The target is a bacterial BrnT family toxin: MKFAWDEEKNATNMQKHGFDFADGEDLFDGQSPFLVAADEDDDHGEDRWRGIGVIQGRVVVAVFTEREPDIIRFISLRKANQQERRAYEEAIKDELGPH

The starting antibody Fv, with heavy (HC) and light (LC) chains each numbered sequentially, is: VH: EVQLVESGGGLVQPGRSLRLSCTASGFTDNYADTDWVRQAPGKGLEWVAEIEYSSYSTHTEYAESVKGRFTISRDDSKSIVYLQMNSLRTEDTALYYCTRDGSEYDSDDSTFYMDVWGKGTTVTVSS VL: DIQMTQSPSSVSASVGDRVTITCRASQSIYGYLNWYQQKPGKAPKLLIYKADTLQSGVPSRFSGSGSGTDFTLTISSLQPEDFASYFCQQGGPNTVTFGGGTKVEME

This is the structural model for those sequences.
């Protein structure tokens, strides 16, 4: 699996949200639950995805697109808020069990 | 009614320790991030520490002035957040508030703002 | 750390005056700036978050503006209950920093 991003967007994301898109690669390594749904955007000709997962012990939200079968392009990466964190932890109980 | 109540403040000598408690009530759950903010007499506000909630692991952040001396922790079964303050100095004298983060969900934004504050507990470090 | 420079440190004003308080960040914090009001002996109270969004229950005479490094809190017509201290706070990703505060006093 390969990853890509716009370097200007990554610089902005690090300044706004404190995450380097390179850190988002950990969401796809299969080591922790990564829950993905279609983003609620209208038709763009290219589907956007929203995923919730864990990076270095923090619950994060990623927005990304897929280019070709094996290229993930990051759009944003930020810390999850309270409601997102609540939903993530509820959703993963059935797959992993309580900690 | 949501409330935060601080306790554990007091008068101590430099080099000693205190543990502050922040008890939450009226919240629907314990998923909010919690911060400590202090205010020295007649001075402004200074952020001290934050603890994020996660069942995976605990993420904490500290102001540089307290790193290595203060530890923030939580007991979710009791809805309590603690601030362990070791090696206290006179400059740690302040009213200590606990606060809850009121972050609003937005696809491209996350920001910290403190929408619930306790009344504070006073720590005086004096010889 | 991001330094927040708040000015003025105090202002004397009368009921009905327009009061403007500024806050400058040492680097861009985008819109991640919040404003708090603190009355003597009380905890701070959130007024404005994300630069320009009023917290529930805050009167419309309060407004916030700015982005990047320069931010402004405006009270369009000062009321007796508005004599207080005001603090800006950057709420960016890793650390939290408050401005030094502005005391709004009766003239």
């Amino acid at each position: 699996m390969k990853f890509a991003w716009d370097e200007e967007k990554n610089a902005t994301n690090m300044q706004k949200h404190g995450f380097d898109f390179a850190d988002g690669e950990d969401l796809f390594d299969g080591q922790s639950p990564f829950l993905v749904a279609a983003d609620e955007d209208d038709d763009h000709g290219e589907d956007r995805w929203r995923g919730i997962g864990v990076i270095q012990g923090r619950v994060v939200v990623a927005v990304f697109t897929e280019r070709e079968p094996d290229i993930i392009r990051f759009i944003s990466l930020r810390k999850a808020n309270q409601q997102e964190r609540r939903a993530y932890e509820e959703a993963i109980k059935d797959e992993l069990g309580p900690h | 009614e949501v409330q935060l109540v601080e306790s554990g403040g007091g008068l101590v000598q430099p080099g000693r320790s205190l543990r502050l408690s922040c008890t939450a009530s009226g919240f629907t759950d314990n998923y909010a991030d919690t911060d400590w903010v202090r205010q020295a007499p007649g001075k402004g506000l200074e952020w001290v520490a934050e603890i994020e909630y996660s069942s995976y692991s605990t993420h904490t952040e500290y102001a540089e002035s307290v790193k290595g001396r203060f530890t923030i922790s939580r007991d979710d079964s009791k809805s309590i957040v603690y601030l362990q303050m070791n090696s206290l100095r006179t400059e740690d004298t302040a009213l200590y508030y606990c606060t809850r983060d009121g972050s609003e969900y937005d696809s491209d934004d996350s920001t910290f703002y403190m929408d619930v504050w306790g009344k504070g507990t006073t720590v005086t470090v004096s010889s | 750390d991001i330094q927040m420079t708040q000015s003025p440190s105090s202002v004397s004003a009368s009921v009905g005056d327009r009061v403007t308080i500024t806050c400058r960040a040492s680097q861009s914090i985008y819109g991640y700036l919040n404003w708090y009001q603190q009355k003597p002996g009380k905890a701070p109270k959130l007024l404005i978050y994300k630069a320009d969004t009023l917290q529930s229950g805050v009167p419309s005479r309060f407004s916030g503006s700015g982005s990047g490094t320069d931010f402004t809190l405006t009270i369009s017509s000062l009321q007796p209950e508005d004599f207080a201290s005001y603090f800006c706070q950057q709420g960016g990703p890793n650390t939290v920093t408050f401005g030094g505060g502005t005391k709004v006093e009766m003239e």

All structures and outcomes here are computed predictions, and none has been measured experimentally.

Is HC S110V, in CDR-H3, predicted to make the antibody stick better? No, predicted binding stays roughly where it was. Serine grazes target K16, H17 and K79, whereas valine rests against target R78. The new contact brings no clear advantage, so the starting design remains the current lead.

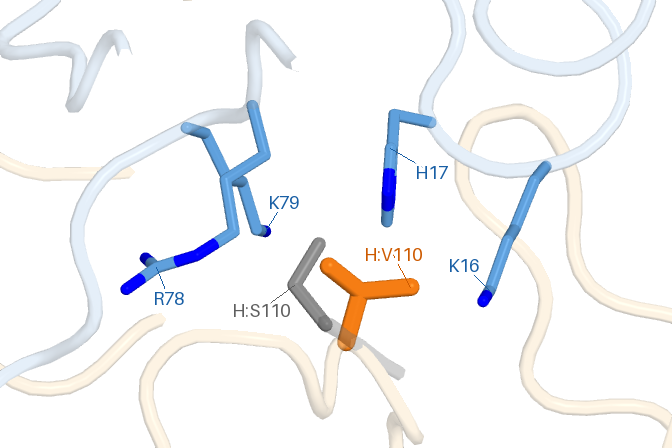
HC S110V is shown with the old side chain gray, the new one orange, and target K16, H17, R78 and K79 blue. Throughout, dashed lines are the polar contacts of just the one model drawn; a bond that most other predictions lack is treated as absent in the text.

In which direction does LC G92R, in CDR-L3, push predicted binding? Upward. Glycine has no lasting contact, and arginine only brushes target K16. Elsewhere, hydrogen bonds form from HC S54 to the target G57 backbone and from LC N94 to target R58, while HC D101 loses its backbone bond to target Q82. The benefit may be indirect, perhaps from restraining a flexible loop. This variant becomes the current lead.

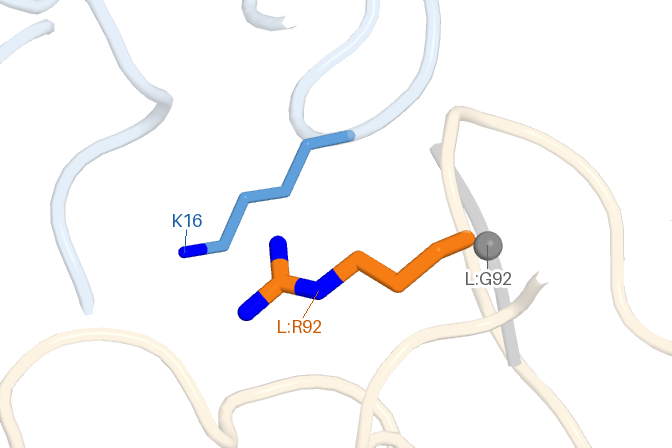
LC G92R is shown with target K16.

Can the HC S103D variant out-bind the current lead in the model? No, it ties. This CDR-H3 serine skims target Q82 and Q83, while aspartate lies against target N81 and Q82 and hydrogen-bonds to the latter's backbone. LC N94 loses its bond to target R58, so gains and losses may cancel. The mutation is dropped.

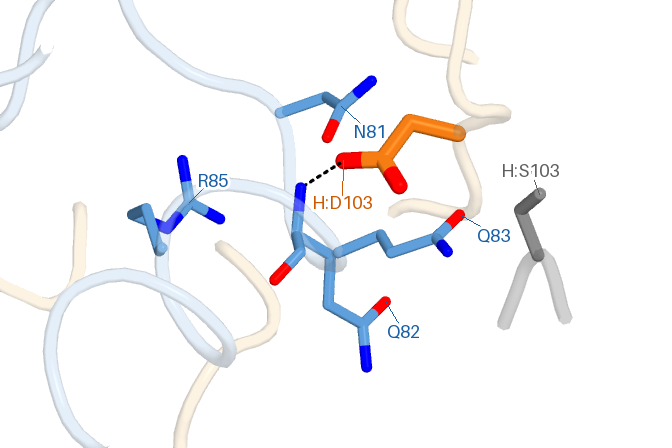
HC S103D is shown near target N81, Q82 and Q83, with the old binder laid onto the new pose.

What verdict describes the predicted effect of HC S54I, S55D and E104A on binding? Decline. In CDR-H2, isoleucine gives up serine's hydrogen bond to the target G57 backbone. HC D55 loses the hydrogen bonds to target E89 and sets a negative charge beside that glutamate. In CDR-H3, alanine meets target Q82, where glutamate had grazed target Q83. Repulsion and lost bonds are plausible causes, though no mutation is isolated. None is kept.

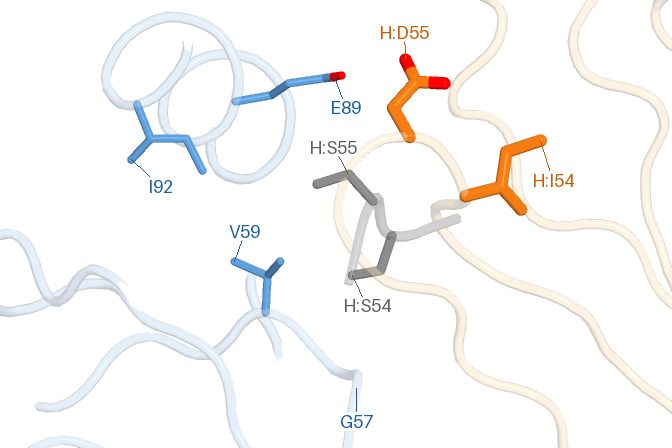
HC S54I and S55D are shown with target G57, V59, E89 and I92.

Does HC E52Q, in CDR-H2, tighten the predicted grip? No, it makes modelled binding worse. Glutamate forms salt bridges with target R58 and K79. Glutamine still reaches both and hydrogen-bonds to the lysine, but it is neutral. Because the two side chains are similar in size, the missing charge probably explains the loss. Glutamate stays.

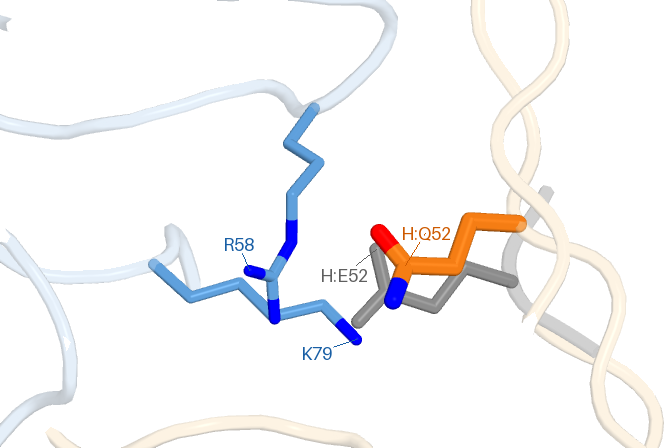
HC E52Q is shown with target R58 and K79.

Which way does LC Y30W, in CDR-L1, move computed binding? Nowhere; it stays put. Tyrosine leans on target K16, and the broader tryptophan covers target Q15 too. Either ring appears to suit this helix surface, and the current lead keeps tyrosine.

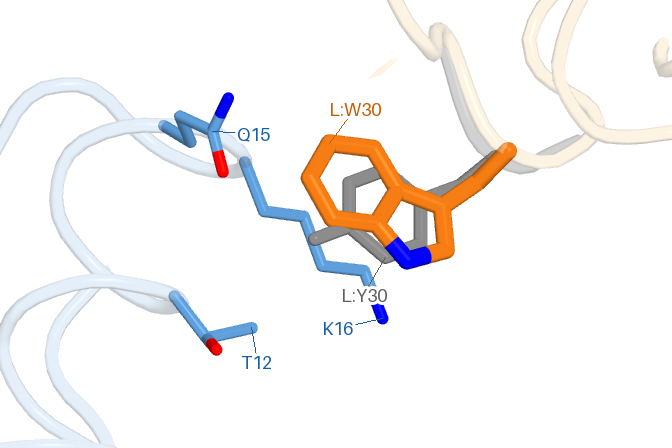
LC Y30W is shown with target T12, Q15 and K16.

Is the HC E50W variant expected to out-bind the current lead? No, it falls short. This CDR-H2 glutamate just reaches target K79, and tryptophan makes only glancing contact with target R58 and K79. Nearby, HC E52 trades its salt bridge with target K79 for one with target R85. Replacing an acid with a bulky ring may unsettle the pairing with this basic patch, and the mutation is discarded.

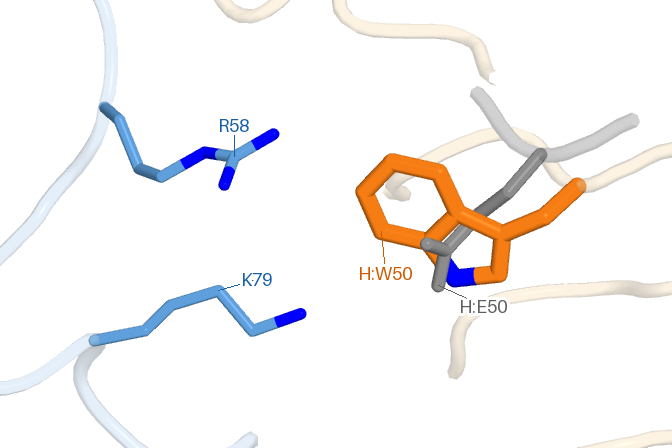
HC E50W is shown with target R58 and K79.

What effect does HC T111I have on predicted binding? None. Neither threonine nor isoleucine steadily engages the target from this CDR-H3 position, which may explain the tie, although HC S54 and Y56 lose contacts with target G57 and V54, respectively. Threonine stays.

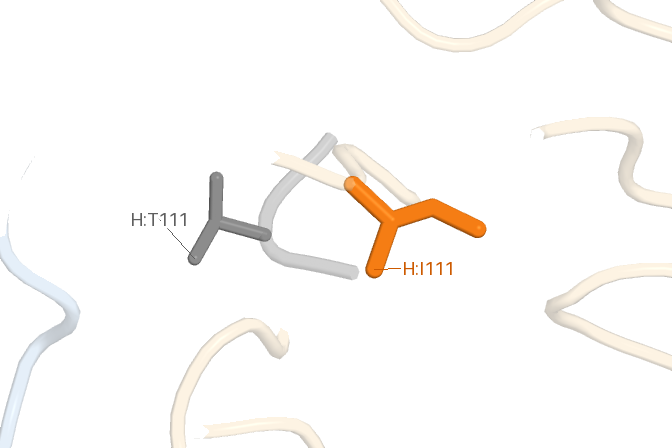
HC T111I is shown with the old binder laid onto the new pose and no target residue near enough to draw.

Does HC S110V, now alongside LC G92R, help the modelled antibody stick? Yes, it improves predicted binding. Serine has no stable contact here, while valine nestles against target R78 and N81. HC F112 also meets target N81, and HC D108 gains a salt bridge with target R50 despite nearing the acidic target D39. Valine may help seat CDR-H3, though its earlier tie suggests that the benefit depends on the surrounding sequence. It joins the current lead.

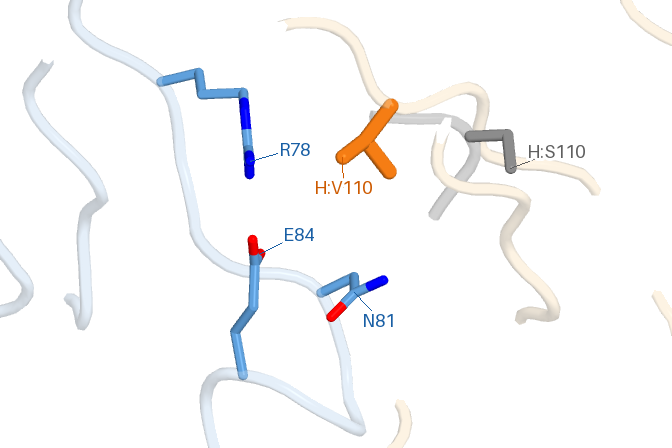
HC S110V is shown with target R78, N81 and E84.

In which direction do HC S103D, HC Y105S and LC T95S together push predicted binding? Upward. HC D103 exchanges serine's hydrogen bond to target N81 for bonds to the side chain and backbone of target Q82. Along the same loop, HC S105 replaces tyrosine's bond to target R50 with bonds to target N81 and E84, where a short polar side chain may fit well. LC position 95, in CDR-L3, has no steady contact either way. Credit cannot be divided here, and all three carry forward.

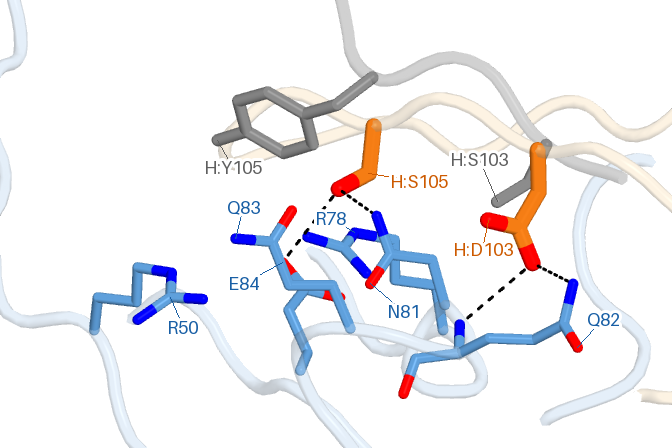
HC Y105S and S103D are shown with target R50, N81, Q82 and E84.

Can the reverse mutation, HC D103S, beat the current lead's computed binding? Yes, it can. Aspartate's bonds to target Q82 give way to serine's bond to target N81, while HC D29 and Y31 take up contact with target Q82. Aspartate thus seems unnecessary for the previous gain, which points to HC Y105S, LC T95S or both. The current lead returns to serine and keeps those two.

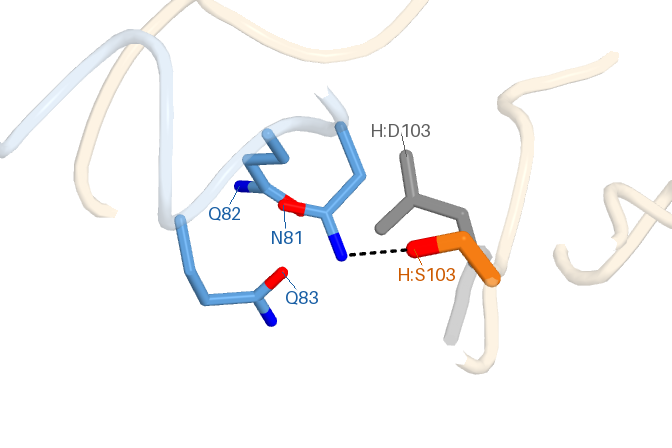
HC D103S is shown with target N81, Q82 and Q83.

How would you sum up the predicted binding effect of HC S54F, E104D and V110T? A steep decline. Phenylalanine loses serine's bond to the target G57 backbone, instead pressing against target V54, V59, Y88 and E89. Threonine swaps valine's contact with target R78 for a hydrogen bond to the target K79 backbone. Neither acid at HC position 104 holds a contact. The added bulk or polarity may shift the loops, as HC S103 also loses its bond to target N81, but the blame cannot be assigned. All three are dropped.

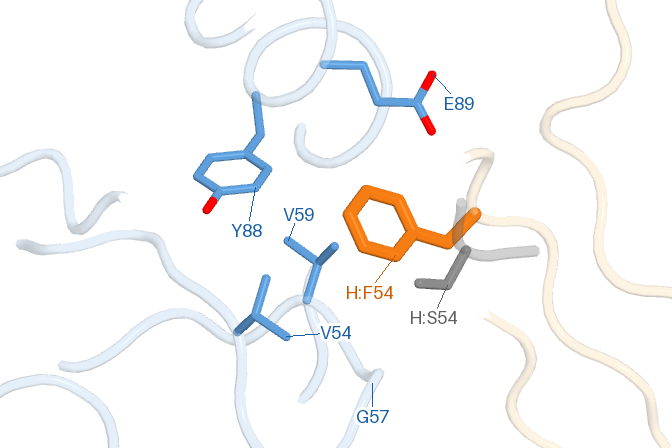
HC S54F is shown with target V54, G57, V59, Y88 and E89.

Is HC F112Y, in CDR-H3, expected to make the antibody hold on better? No, it worsens predicted binding. Both rings lie against target K79 and N81, so the local contacts do not explain the result. The added hydroxyl may nudge the pose, since HC D29 and A32 lose touch with target Q82. Phenylalanine stays.

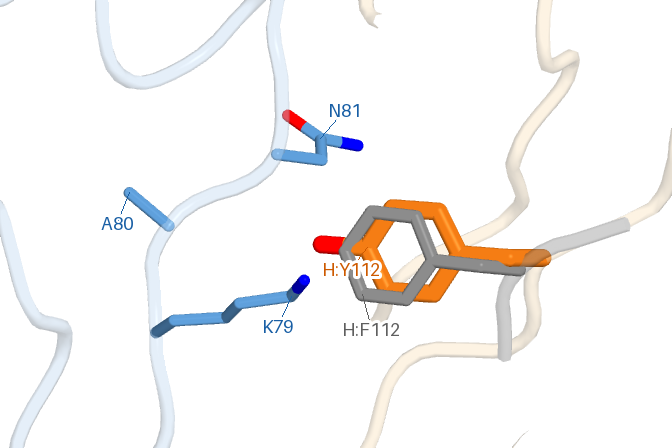
HC F112Y is shown with target K79, A80 and N81.

Where do HC T28W, HC Y53N and LC Y30L send modelled binding? Sharply downward. HC position 28, in CDR-H1, has no lasting contact before or after. In CDR-H2, asparagine keeps tyrosine's faint touch on target R85 but not on target E89. LC L30 still meets target Q15 and K16, yet loses tyrosine's hydrogen bond to the former and its reach to target T12. Removing the tyrosines may be costly, although their effects are not separated. The current lead stands.

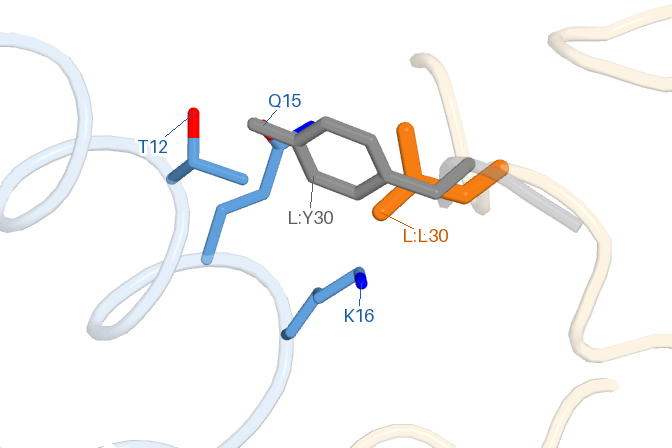
LC Y30L is shown with target T12, Q15 and K16.

Can the HC D108Y variant out-bind the current lead in the predictions? No, it ties. This CDR-H3 aspartate forms a salt bridge with target R48 but sits near the like charge of target D39. Tyrosine hydrogen-bonds to both, contacts target V63 and I75, and bonds through its backbone to target H17 and S76. Losing the salt bridge and the HC S107 backbone bond to target R78 may offset those gains. Aspartate stays.

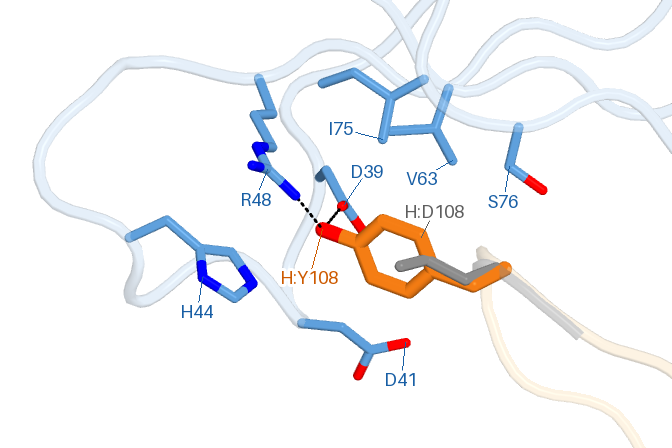
HC D108Y is shown with target D39, R48, V63, I75 and S76.

The best design overall carries HC Y105S, HC S110V, LC G92R and LC T95S, and is predicted to bind far better than the start: VH: EVQLVESGGGLVQPGRSLRLSCTASGFTDNYADTDWVRQAPGKGLEWVAEIEYSSYSTHTEYAESVKGRFTISRDDSKSIVYLQMNSLRTEDTALYYCTRDGSESDSDDVTFYMDVWGKGTTVTVSS VL: DIQMTQSPSSVSASVGDRVTITCRASQSIYGYLNWYQQKPGKAPKLLIYKADTLQSGVPSRFSGSGSGTDFTLTISSLQPEDFASYFCQQGRPNSVTFGGGTKVEME

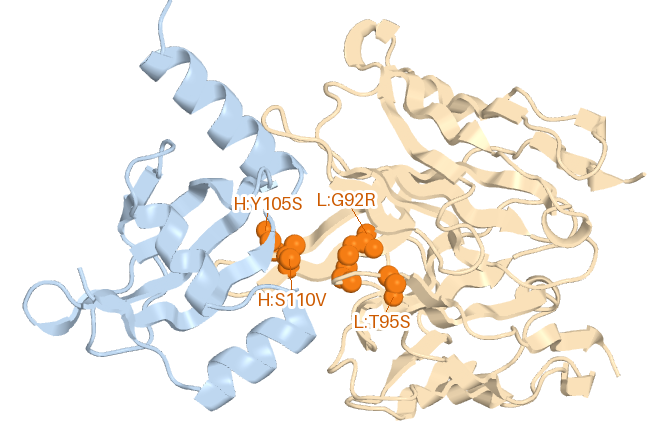
The final complex is shown with the target pale blue, the binder pale orange, and side chains that differ from the start as orange spheres.

Against this target, the predictions favor acids facing its basic residues: HC E52 with target R58 and K79, HC D33 with target K79 and R85, and HC D29 with target R86, though only the first was varied. Small hydrogen-bonding side chains appear to suit HC positions 54 and 55, beside target G57 and E89, and HC positions 103 and 105, beside target N81. Nonpolar HC V110 and F112 cover target R78, K79 and N81, with valine helping in the presence of LC R92. Tyrosine or tryptophan serves at LC position 30, against the helix bearing target K16.

The predictions disfavor neutralizing HC E52, putting tryptophan at HC position 50, or adding a hydroxyl to HC F112. Combined mutations also suggest, less firmly, avoiding large hydrophobic side chains at HC position 54, an acid beside target E89, and loss of the ring at LC position 30. Extra contacts alone do not reliably improve predicted binding.